# Minibinder substitutions against protein-L-isoaspartate O-methyltransferase

The target is protein-L-isoaspartate O-methyltransferase from *Rhodospirillum centenum*.

Target sequence: MSTAARKIRLLMLLRRNGVSDTGVLRAIEMIPREVFVPPTFHDQAYEDTALPIGHGQTISQPLVVGLMTQVLDLHDRLRVLEIGTGSGYQAAVLSRIVRRVYTIERHRPLLMEAERRFNTLRLHNITARLGDGMRGWPEAAPFERILVTAGGGAEPPADLVKQLAVGGVMVIPLGPDRREQRVVRLRRTESGLAREDLWPVRFVPLLPDVAPEAPRAERAS

Starting binder: SIELIVRRFRILEAAPNHDALVRRVKRIVRTISGMPPGDVSPALKAMKEFLEVFLEFGPGDPDPENQKRLFLSLLRMWVEEQMQ

Predicted complex (target, then binder):
């Protein structure tokens, strides 16, 4: 089966499984997922599964990407903060829907790979940074939308909540136990933070600080 | 040839409803499947794959007109790429 047919099959599957937003489906169609996976996994790029990308990280399952993007309630005037750039795939999908994507990655090698992919694909509305995702991006705050693609523990990071605009939406995996995480949608109101628990997930944990560099021999690839 | 792919796409695009689309897709798949292997271009083979994907999901869909619109949109994009 051709890569193009595999992509169409994936989109039909996503629609069947609840990704009903045509803007989200179009964004996923526009982005070549195979660019964001290691070459050894290119034949699995359009299977509905997470794939390893190095540094203990994964590119999320396409259904998870579609559903999390959909529940953010996006339109083309928004500025979105993503925490956990990873391969860059989620940021690339967001970039086809919103005005600008700000994305933070703690692993320098992952960020460098993601930025190369954004340049190759000519995605000019993504601003990426190496940093501690728990601290957000105060210089560009507030954000109408925040997407966290790593497990946030029991509560959302306080700095991210502060950087969410009033009326804004954050989508983040939360749970006291990593086996018991759920995708949570948070809406900031004038009086506080309204919470809606959605579906179960399992993401790698959100960690503070910039990741330490590997020893010289491991960096020689 | 590209002319055959464009003509077949227009037949599918003209389907008035989802049931008509399913019938026309089945007919085109049967036609391509009955061709000698040497007469099936890589582009025709790819089109058959797209149509077979539609048949995997199409019958019994709870919102058939929405599915029809999505599938035809995706197929159109692929056909236009072939014309370049």
């Amino acid at each position: 089966m051709s890569t193009a047919a595999r992509k169409i099959r994936l989109l039909m599957l996503l629609r069947r499984n609840g990704v009903s937003d045509t803007g989200v489906l179009r964004a996923i169609e526009m982005i070549p997922r195979e660019v964001f996976v290691p070459p050894t996994f290119h034949d699995q790029a359009y299977e509905d599964t997470a794939l390893p990308i190095g540094h203990g990280q994964t590119i999320s399952q396409p259904l998870v990407v579609g559903l999390m993007t959909q529940v953010l309630d996006l339109h083309d005037r928004l500025r979105v903060l993503e925490i956990g750039t990873g391969s860059g795939y989620q940021a690339a999908v967001l970039s086809r829907i919103v005005r600008r994507v700000y994305t933070i990655e703690r692993h320098r090698p992952l960020l460098m790979e993601a930025e190369r992919r954004f340049n190759t694909l000519r995605l000019h509305n993504i601003t990426a940074r190496l940093g501690d995702g728990m601290r957000g991006w105060p210089e560009a705050a507030p954000f109408e939308r925040i997407l966290v693609t790593a497990g946030g523990g029991a509560e959302p990071p306080a700095d991210l909540v502060k950087q969410l605009a009033v009326g804004g939406v954050m989508v983040i995996p939360l749970g006291p136990d990593r086996r018991e995480q759920r995708v949570v949608r948070l809406r900031r109101t004038e009086s506080g933070l309204a919470r809606e628990d959605l579906w179960p997930v399992r993401f790698v944990p959100l960690l503070p600080d910039v990741a330490p560099e590997a020893p010289r021999a491991e960096r020689a690839s | 040839s590209i002319e055959l792919i464009v003509r077949r796409f227009r037949i599918l695009e003209a389907a008035p409803n989802h049931d008509a689309l399913v019938r026309r897709v089945k007919r085109i798949v049967r036609t391509i499947s009955g061709m000698p292997p040497g007469d099936v271009s890589p582009a025709l083979k790819a089109m058959k794959e797209f149509l077979e994907v539609f048949l995997e999901f199409g019958p019994g869909d709870p919102d058939p007109e929405n599915q029809k619109r999505l599938f035809l949109s995706l197929l159109r994009m692929w056909v236009e790429e072939q014309m370049q």

All structures and binding effects here are model predictions, and experiments might show something different.

## Met77 to Thr

According to the prediction, the Met77 to Thr variant binds better than the starting design. In binder helix 4, Met77 rests against target Glu29, while threonine only grazes it. A small polar residue may suit that charged neighbor better, though no new contact explains the gain. Thr77 is carried forward.

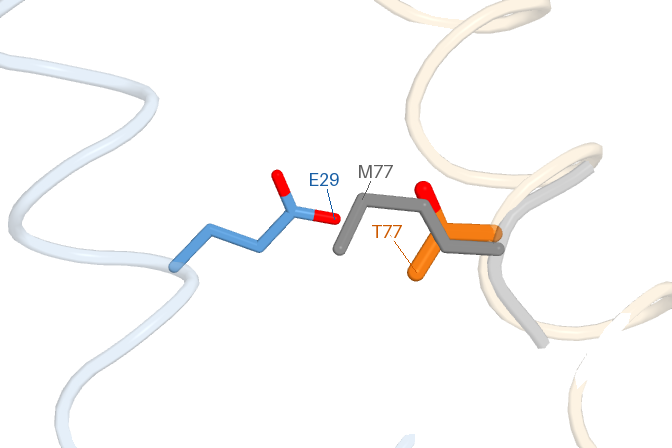
Met77 to Thr beside target Glu29, with the old side chain gray, the new one orange and the target's residues blue. Here and below, any dashes link polar atoms that lie close in one sampled model; some don't hold up in repeat predictions, and the text doesn't count them.

## Phe57 to Trp

With Phe57 to Trp, the binder's predicted hold loosens sharply relative to the best design so far. Phe57, in helix 3, nestles among target Arg9, Met12, Leu13 and Arg16. The tryptophan candidate cannot be placed reliably, perhaps because its larger ring does not fit there.

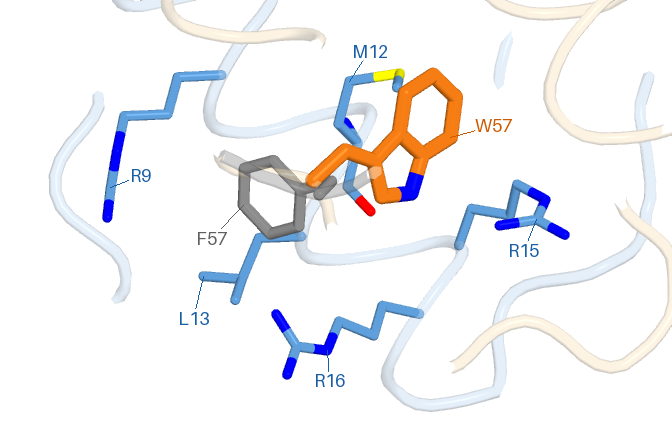
Phe57 to Trp, overlaid on the earlier pose, with target Arg9, Met12, Leu13, Arg15 and Arg16.

## Asp61 to Trp and Leu74 to Lys

Applied together, Asp61 to Trp and Leu74 to Lys are predicted to be highly detrimental to binding. The binder's loop residue Asp61 forms a salt bridge with target Arg15, and Leu74 in helix 4 contacts target Ile8, Leu11 and Glu29. No dependable complex emerges afterward. Removing the acid or putting a charge against nonpolar residues could each be responsible.

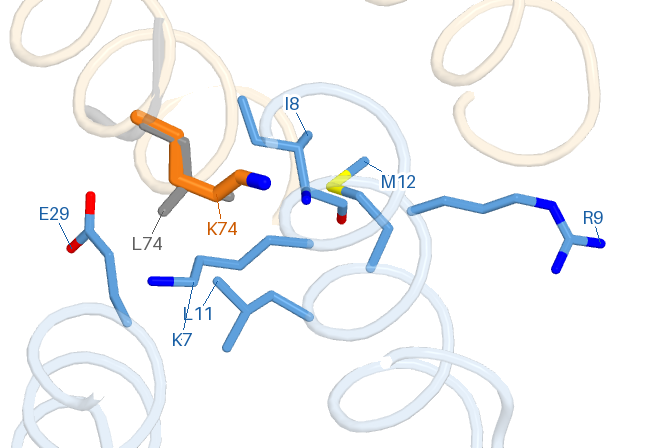
Leu74 to Lys, overlaid on the earlier pose, with target residues including Ile8, Leu11 and Glu29.

## Glu49 to Met and Leu70 to Pro

The candidate with Glu49 to Met and Leu70 to Pro is predicted to bind far worse than the best design so far. Glu49 in helix 3 touches target Met1 and hydrogen-bonds to Ser2, while Leu70 in helix 4 lies against target Met12, Arg15 and Leu25. The new arrangement is uncertain. Methionine is a poor hydrogen-bond partner and proline tends to break helices, so either could be at fault.

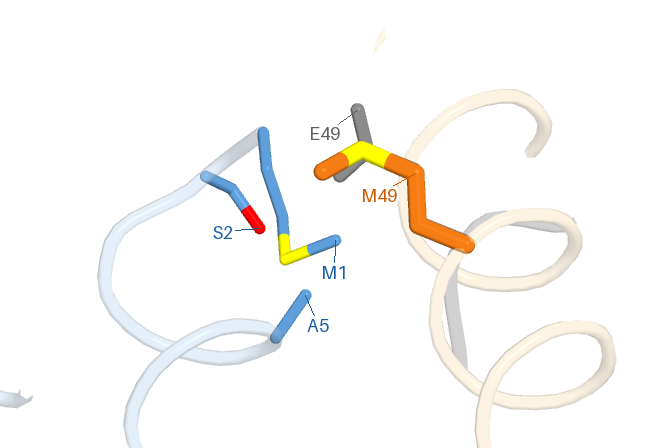
Glu49 to Met, overlaid on the earlier pose, with target Met1, Ser2 and Ala5.

## Asp63 to Pro

With Asp63 to Pro, the modelled hold becomes much looser. In the binder's loop, the Asp63 backbone hydrogen-bonds to target Arg15, whereas proline makes no lasting contact. Binder Pro62 now leans on target Arg15 and Arg16, but binder Asp61 and Asn66 lose their bonds to Arg15, and Gln67 leaves target Met12. Proline probably reshapes the loop.

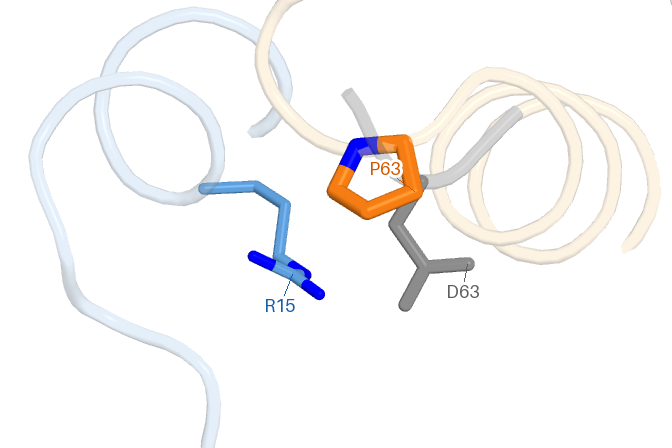
Asp63 to Pro beside target Arg15.

## Leu74 to Gln

Leu74 to Gln is predicted to be very harmful to binding. Leucine covers target Ile8 and Leu11 beside Glu29, and with glutamine the binder has no trustworthy placement. The side chains are similar in size, which suggests that polarity is the problem.

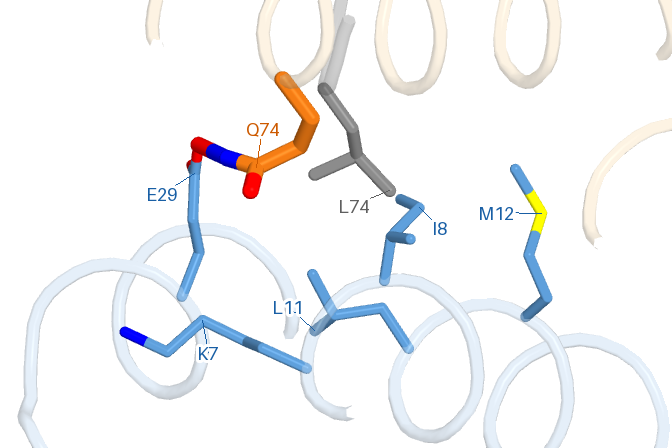
Leu74 to Gln with target Lys7, Ile8, Leu11, Met12 and Glu29.

## Val53 to Glu

According to the prediction, the Val53 to Glu variant binds far worse than the best design so far. Val53 in helix 3 sits against target Ile8 and Arg9. Glutamate could in principle pair with that arginine, but no convincing complex forms. Burying a charge beside Ile8 likely costs too much.

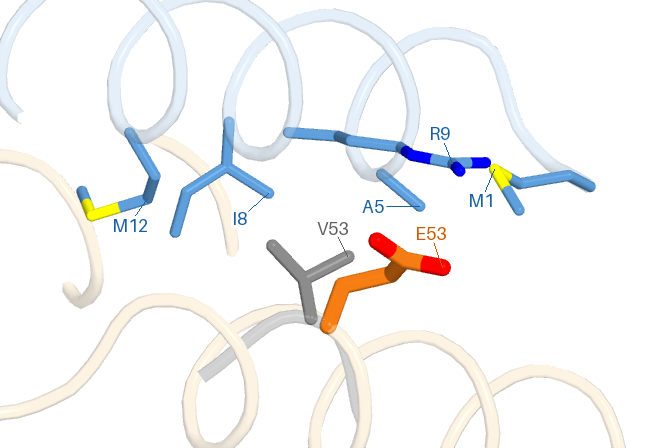
Val53 to Glu with target Met1, Ala5, Ile8, Arg9 and Met12.

## Phe71 to Met

With Phe71 to Met, the predicted grip weakens greatly. Both side chains reach target Met12 from helix 4, but binder Phe50 loses target Ala4 and Ala5, and binder Leu70 loses Met12. The rigid ring may brace the surrounding interface in a way that flexible methionine cannot.

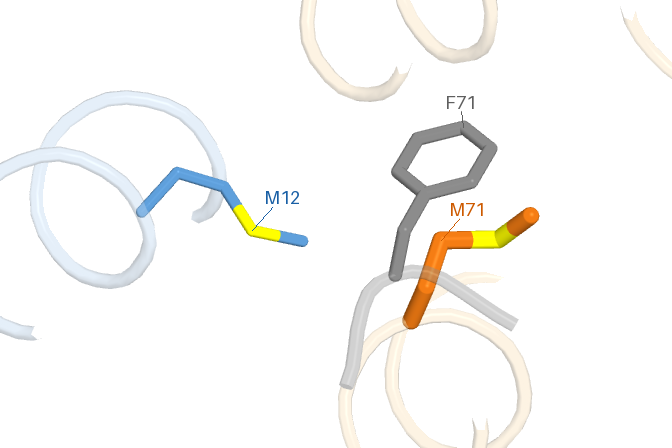
Phe71 to Met beside target Met12.

## Asp61 to Gln

Applied to this binder, Asp61 to Gln is predicted to be strongly detrimental. The salt bridge to target Arg15 gives way to a glancing contact with Arg16. Binder Asp63 trades its backbone bond to Arg15 for a salt bridge, and binder Asn66 lets go of that arginine. At target Met12, binder Phe54 gains contact and Gln67 swaps packing for a hydrogen bond to the backbone. These adjustments apparently cannot replace the charge at position 61.

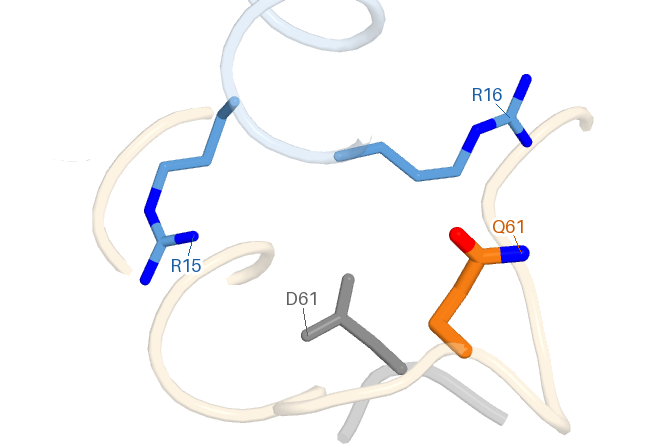
Asp61 to Gln with target Arg15 and Arg16.

## Asp61 to Pro

The Asp61 to Pro variant is computed to bind far worse than the best design so far. Proline cannot form aspartate's salt bridge with target Arg15, and the binder's position becomes uncertain. Lost charge is a plausible cause, as with tryptophan and glutamine, and loop stiffening may add to it.

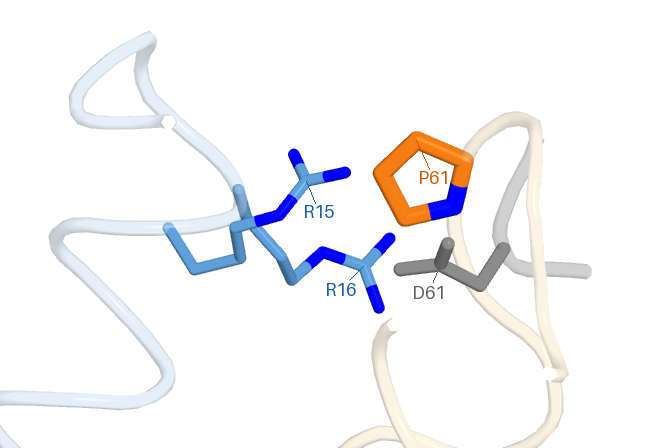
Asp61 to Pro with target Arg15 and Arg16.

## Asn66 to Tyr

With Asn66 to Tyr, the modelled hold loosens dramatically. Asn66 in helix 4 hydrogen-bonds to target Arg15. Tyrosine instead lies against Arg15 and bonds to target Thr22 and the Ser20 backbone, while binder Phe71 loses target Met12. Reaching those new partners may displace more valuable contacts.

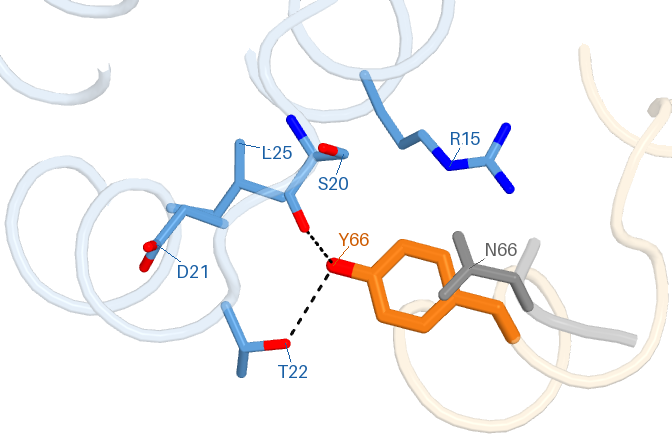
Asn66 to Tyr with target Arg15, Ser20, Asp21, Thr22 and Leu25.

## Phe50 to Ile and Leu70 to Phe

Together, Phe50 to Ile and Leu70 to Phe are predicted to benefit binding. In helix 3, Ile50 keeps target Ala5 and Ile8 but gives up Ala4. Phe70 retains target Met12, Arg15 and Leu25 and adds Leu11, and binder Leu74 now reaches Met12 too. Fuller coverage of this nonpolar patch may explain the gain, though neither substitution is tested alone. Both join Thr77 in the best design so far.

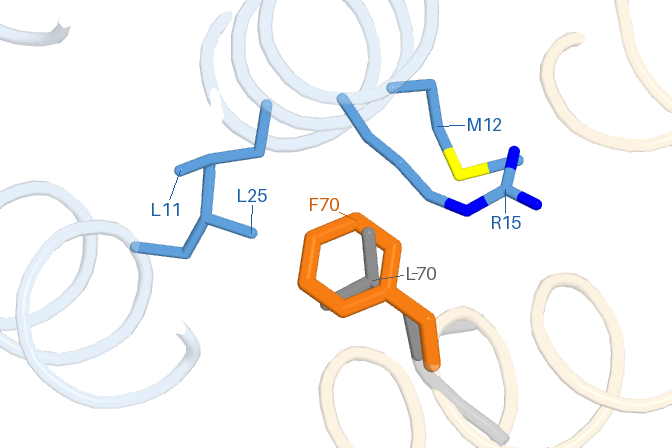
Leu70 to Phe with target Leu11, Met12, Arg15 and Leu25.

## Thr77 to Lys

According to the prediction, the Thr77 to Lys variant binds about as well as the best design so far. Threonine touches target Glu29 in that design, and lysine adds a salt bridge to it. However, binder Glu81 comes close to the same acid and binder Leu74 loses target Met12, possibly cancelling the benefit. Thr77 stays.

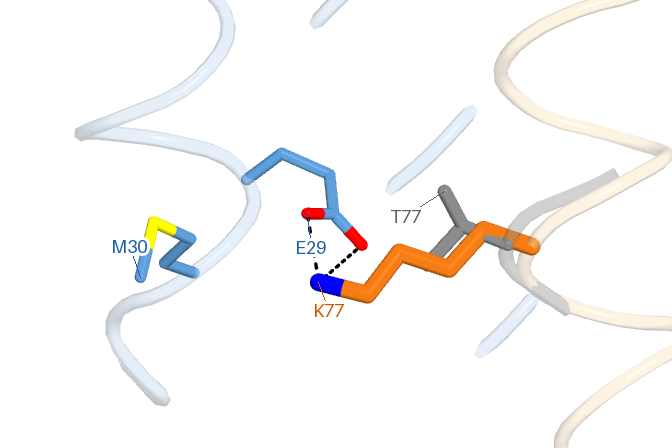
Thr77 to Lys with target Glu29 and Met30.

## Gln67 to Ser

With Gln67 to Ser, the predicted hold is essentially unchanged. Gln67 in helix 4 lies against target Met12 and Arg15, while serine just brushes Arg15. That packing seems to contribute little, but with no gain from serine, Gln67 is retained.

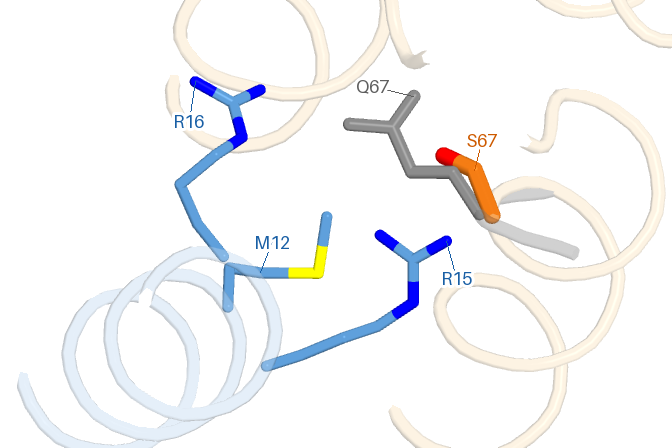
Gln67 to Ser with target Met12, Arg15 and Arg16.

## Phe70 to Trp and Leu74 to Asn

Combining Phe70 to Trp with Leu74 to Asn is predicted to be detrimental to binding. Both positions lose target Leu11 and Met12. Trp70 picks up target Thr22 and Arg26, and Asn74 hydrogen-bonds to target Glu29.

Binder Ser73 and Trp78 gain target Arg26 and Ala4, respectively, but binder Asp63 and Asn66 release Arg15, and binder Phe71 leaves Met12. Peripheral contacts seem a poor trade for central ones, although the two substitutions' effects cannot be separated.

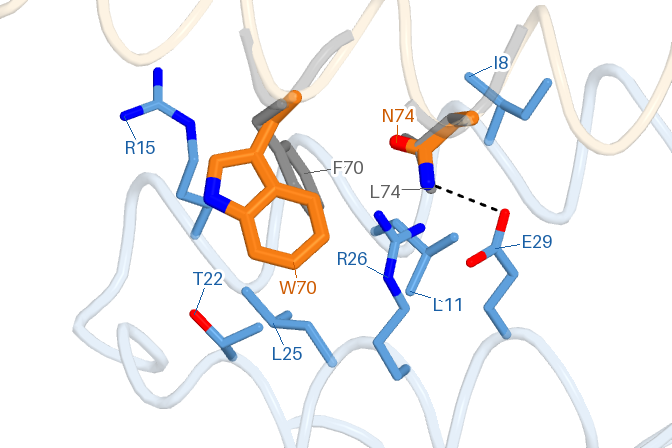
Phe70 to Trp and Leu74 to Asn with target Ile8, Leu11, Arg15, Thr22, Leu25, Arg26 and Glu29.

## Pro42 to Lys and Asn66 to Asp

The candidate with Pro42 to Lys and Asn66 to Asp is predicted to bind worse than the best design so far. Position 42, in helix 3, has no consistent target contact either way. Asp66 turns the hydrogen bond with target Arg15 into a salt bridge, which looks favorable, so the contacts do not explain the decline.

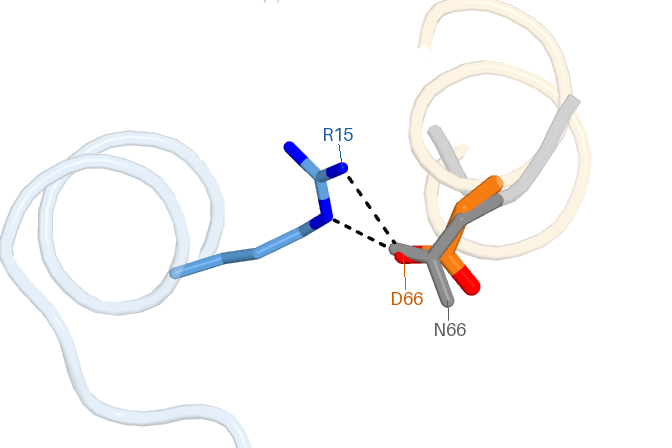
Asn66 to Asp beside target Arg15.

## The best design and what the predictions favor

The best design overall carries Phe50 to Ile, Leu70 to Phe and Met77 to Thr. It is predicted to bind far better than the start, with a confidently modelled interface.

Final binder: SIELIVRRFRILEAAPNHDALVRRVKRIVRTISGMPPGDVSPALKAMKEILEVFLEFGPGDPDPENQKRFFLSLLRTWVEEQMQ

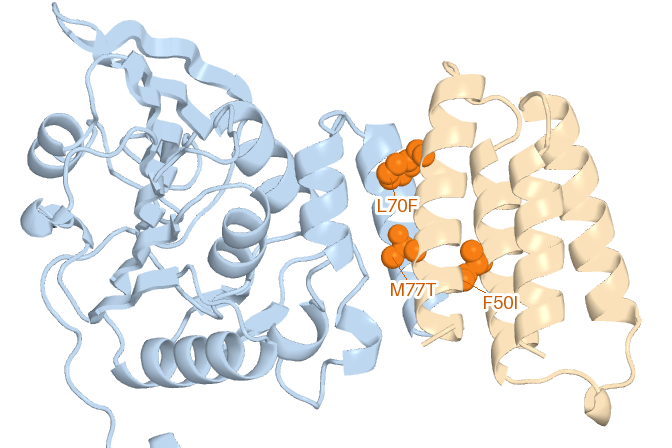
The final complex, with the target pale blue, the binder pale orange and the side chains that differ from the start as orange spheres.

The predictions favor closely fitted nonpolar side chains over target Ile8, Leu11, Met12 and Leu13. On the binder, that means Val53, Phe57, Phe71 and Leu74, plus the pairing of Ile50 with Phe70.

Around that patch, they favor an acidic Asp61 facing target Arg15 and Arg16, with binder Asn66 and the Asp63 backbone also holding Arg15. Binder Glu49 bonds to target Ser2 and binder Glu56 to target Arg9, though neither is tested alone. Binder position 67 tolerates serine, and position 77 accepts threonine or lysine.

The predictions argue against charge at binder position 53, polar residues at 74, larger side chains at 57 or 66, loss of the ring at 71 or the acid at 61, and proline at 63. An added salt bridge or hydrogen bond is best weighed against the central contacts it displaces.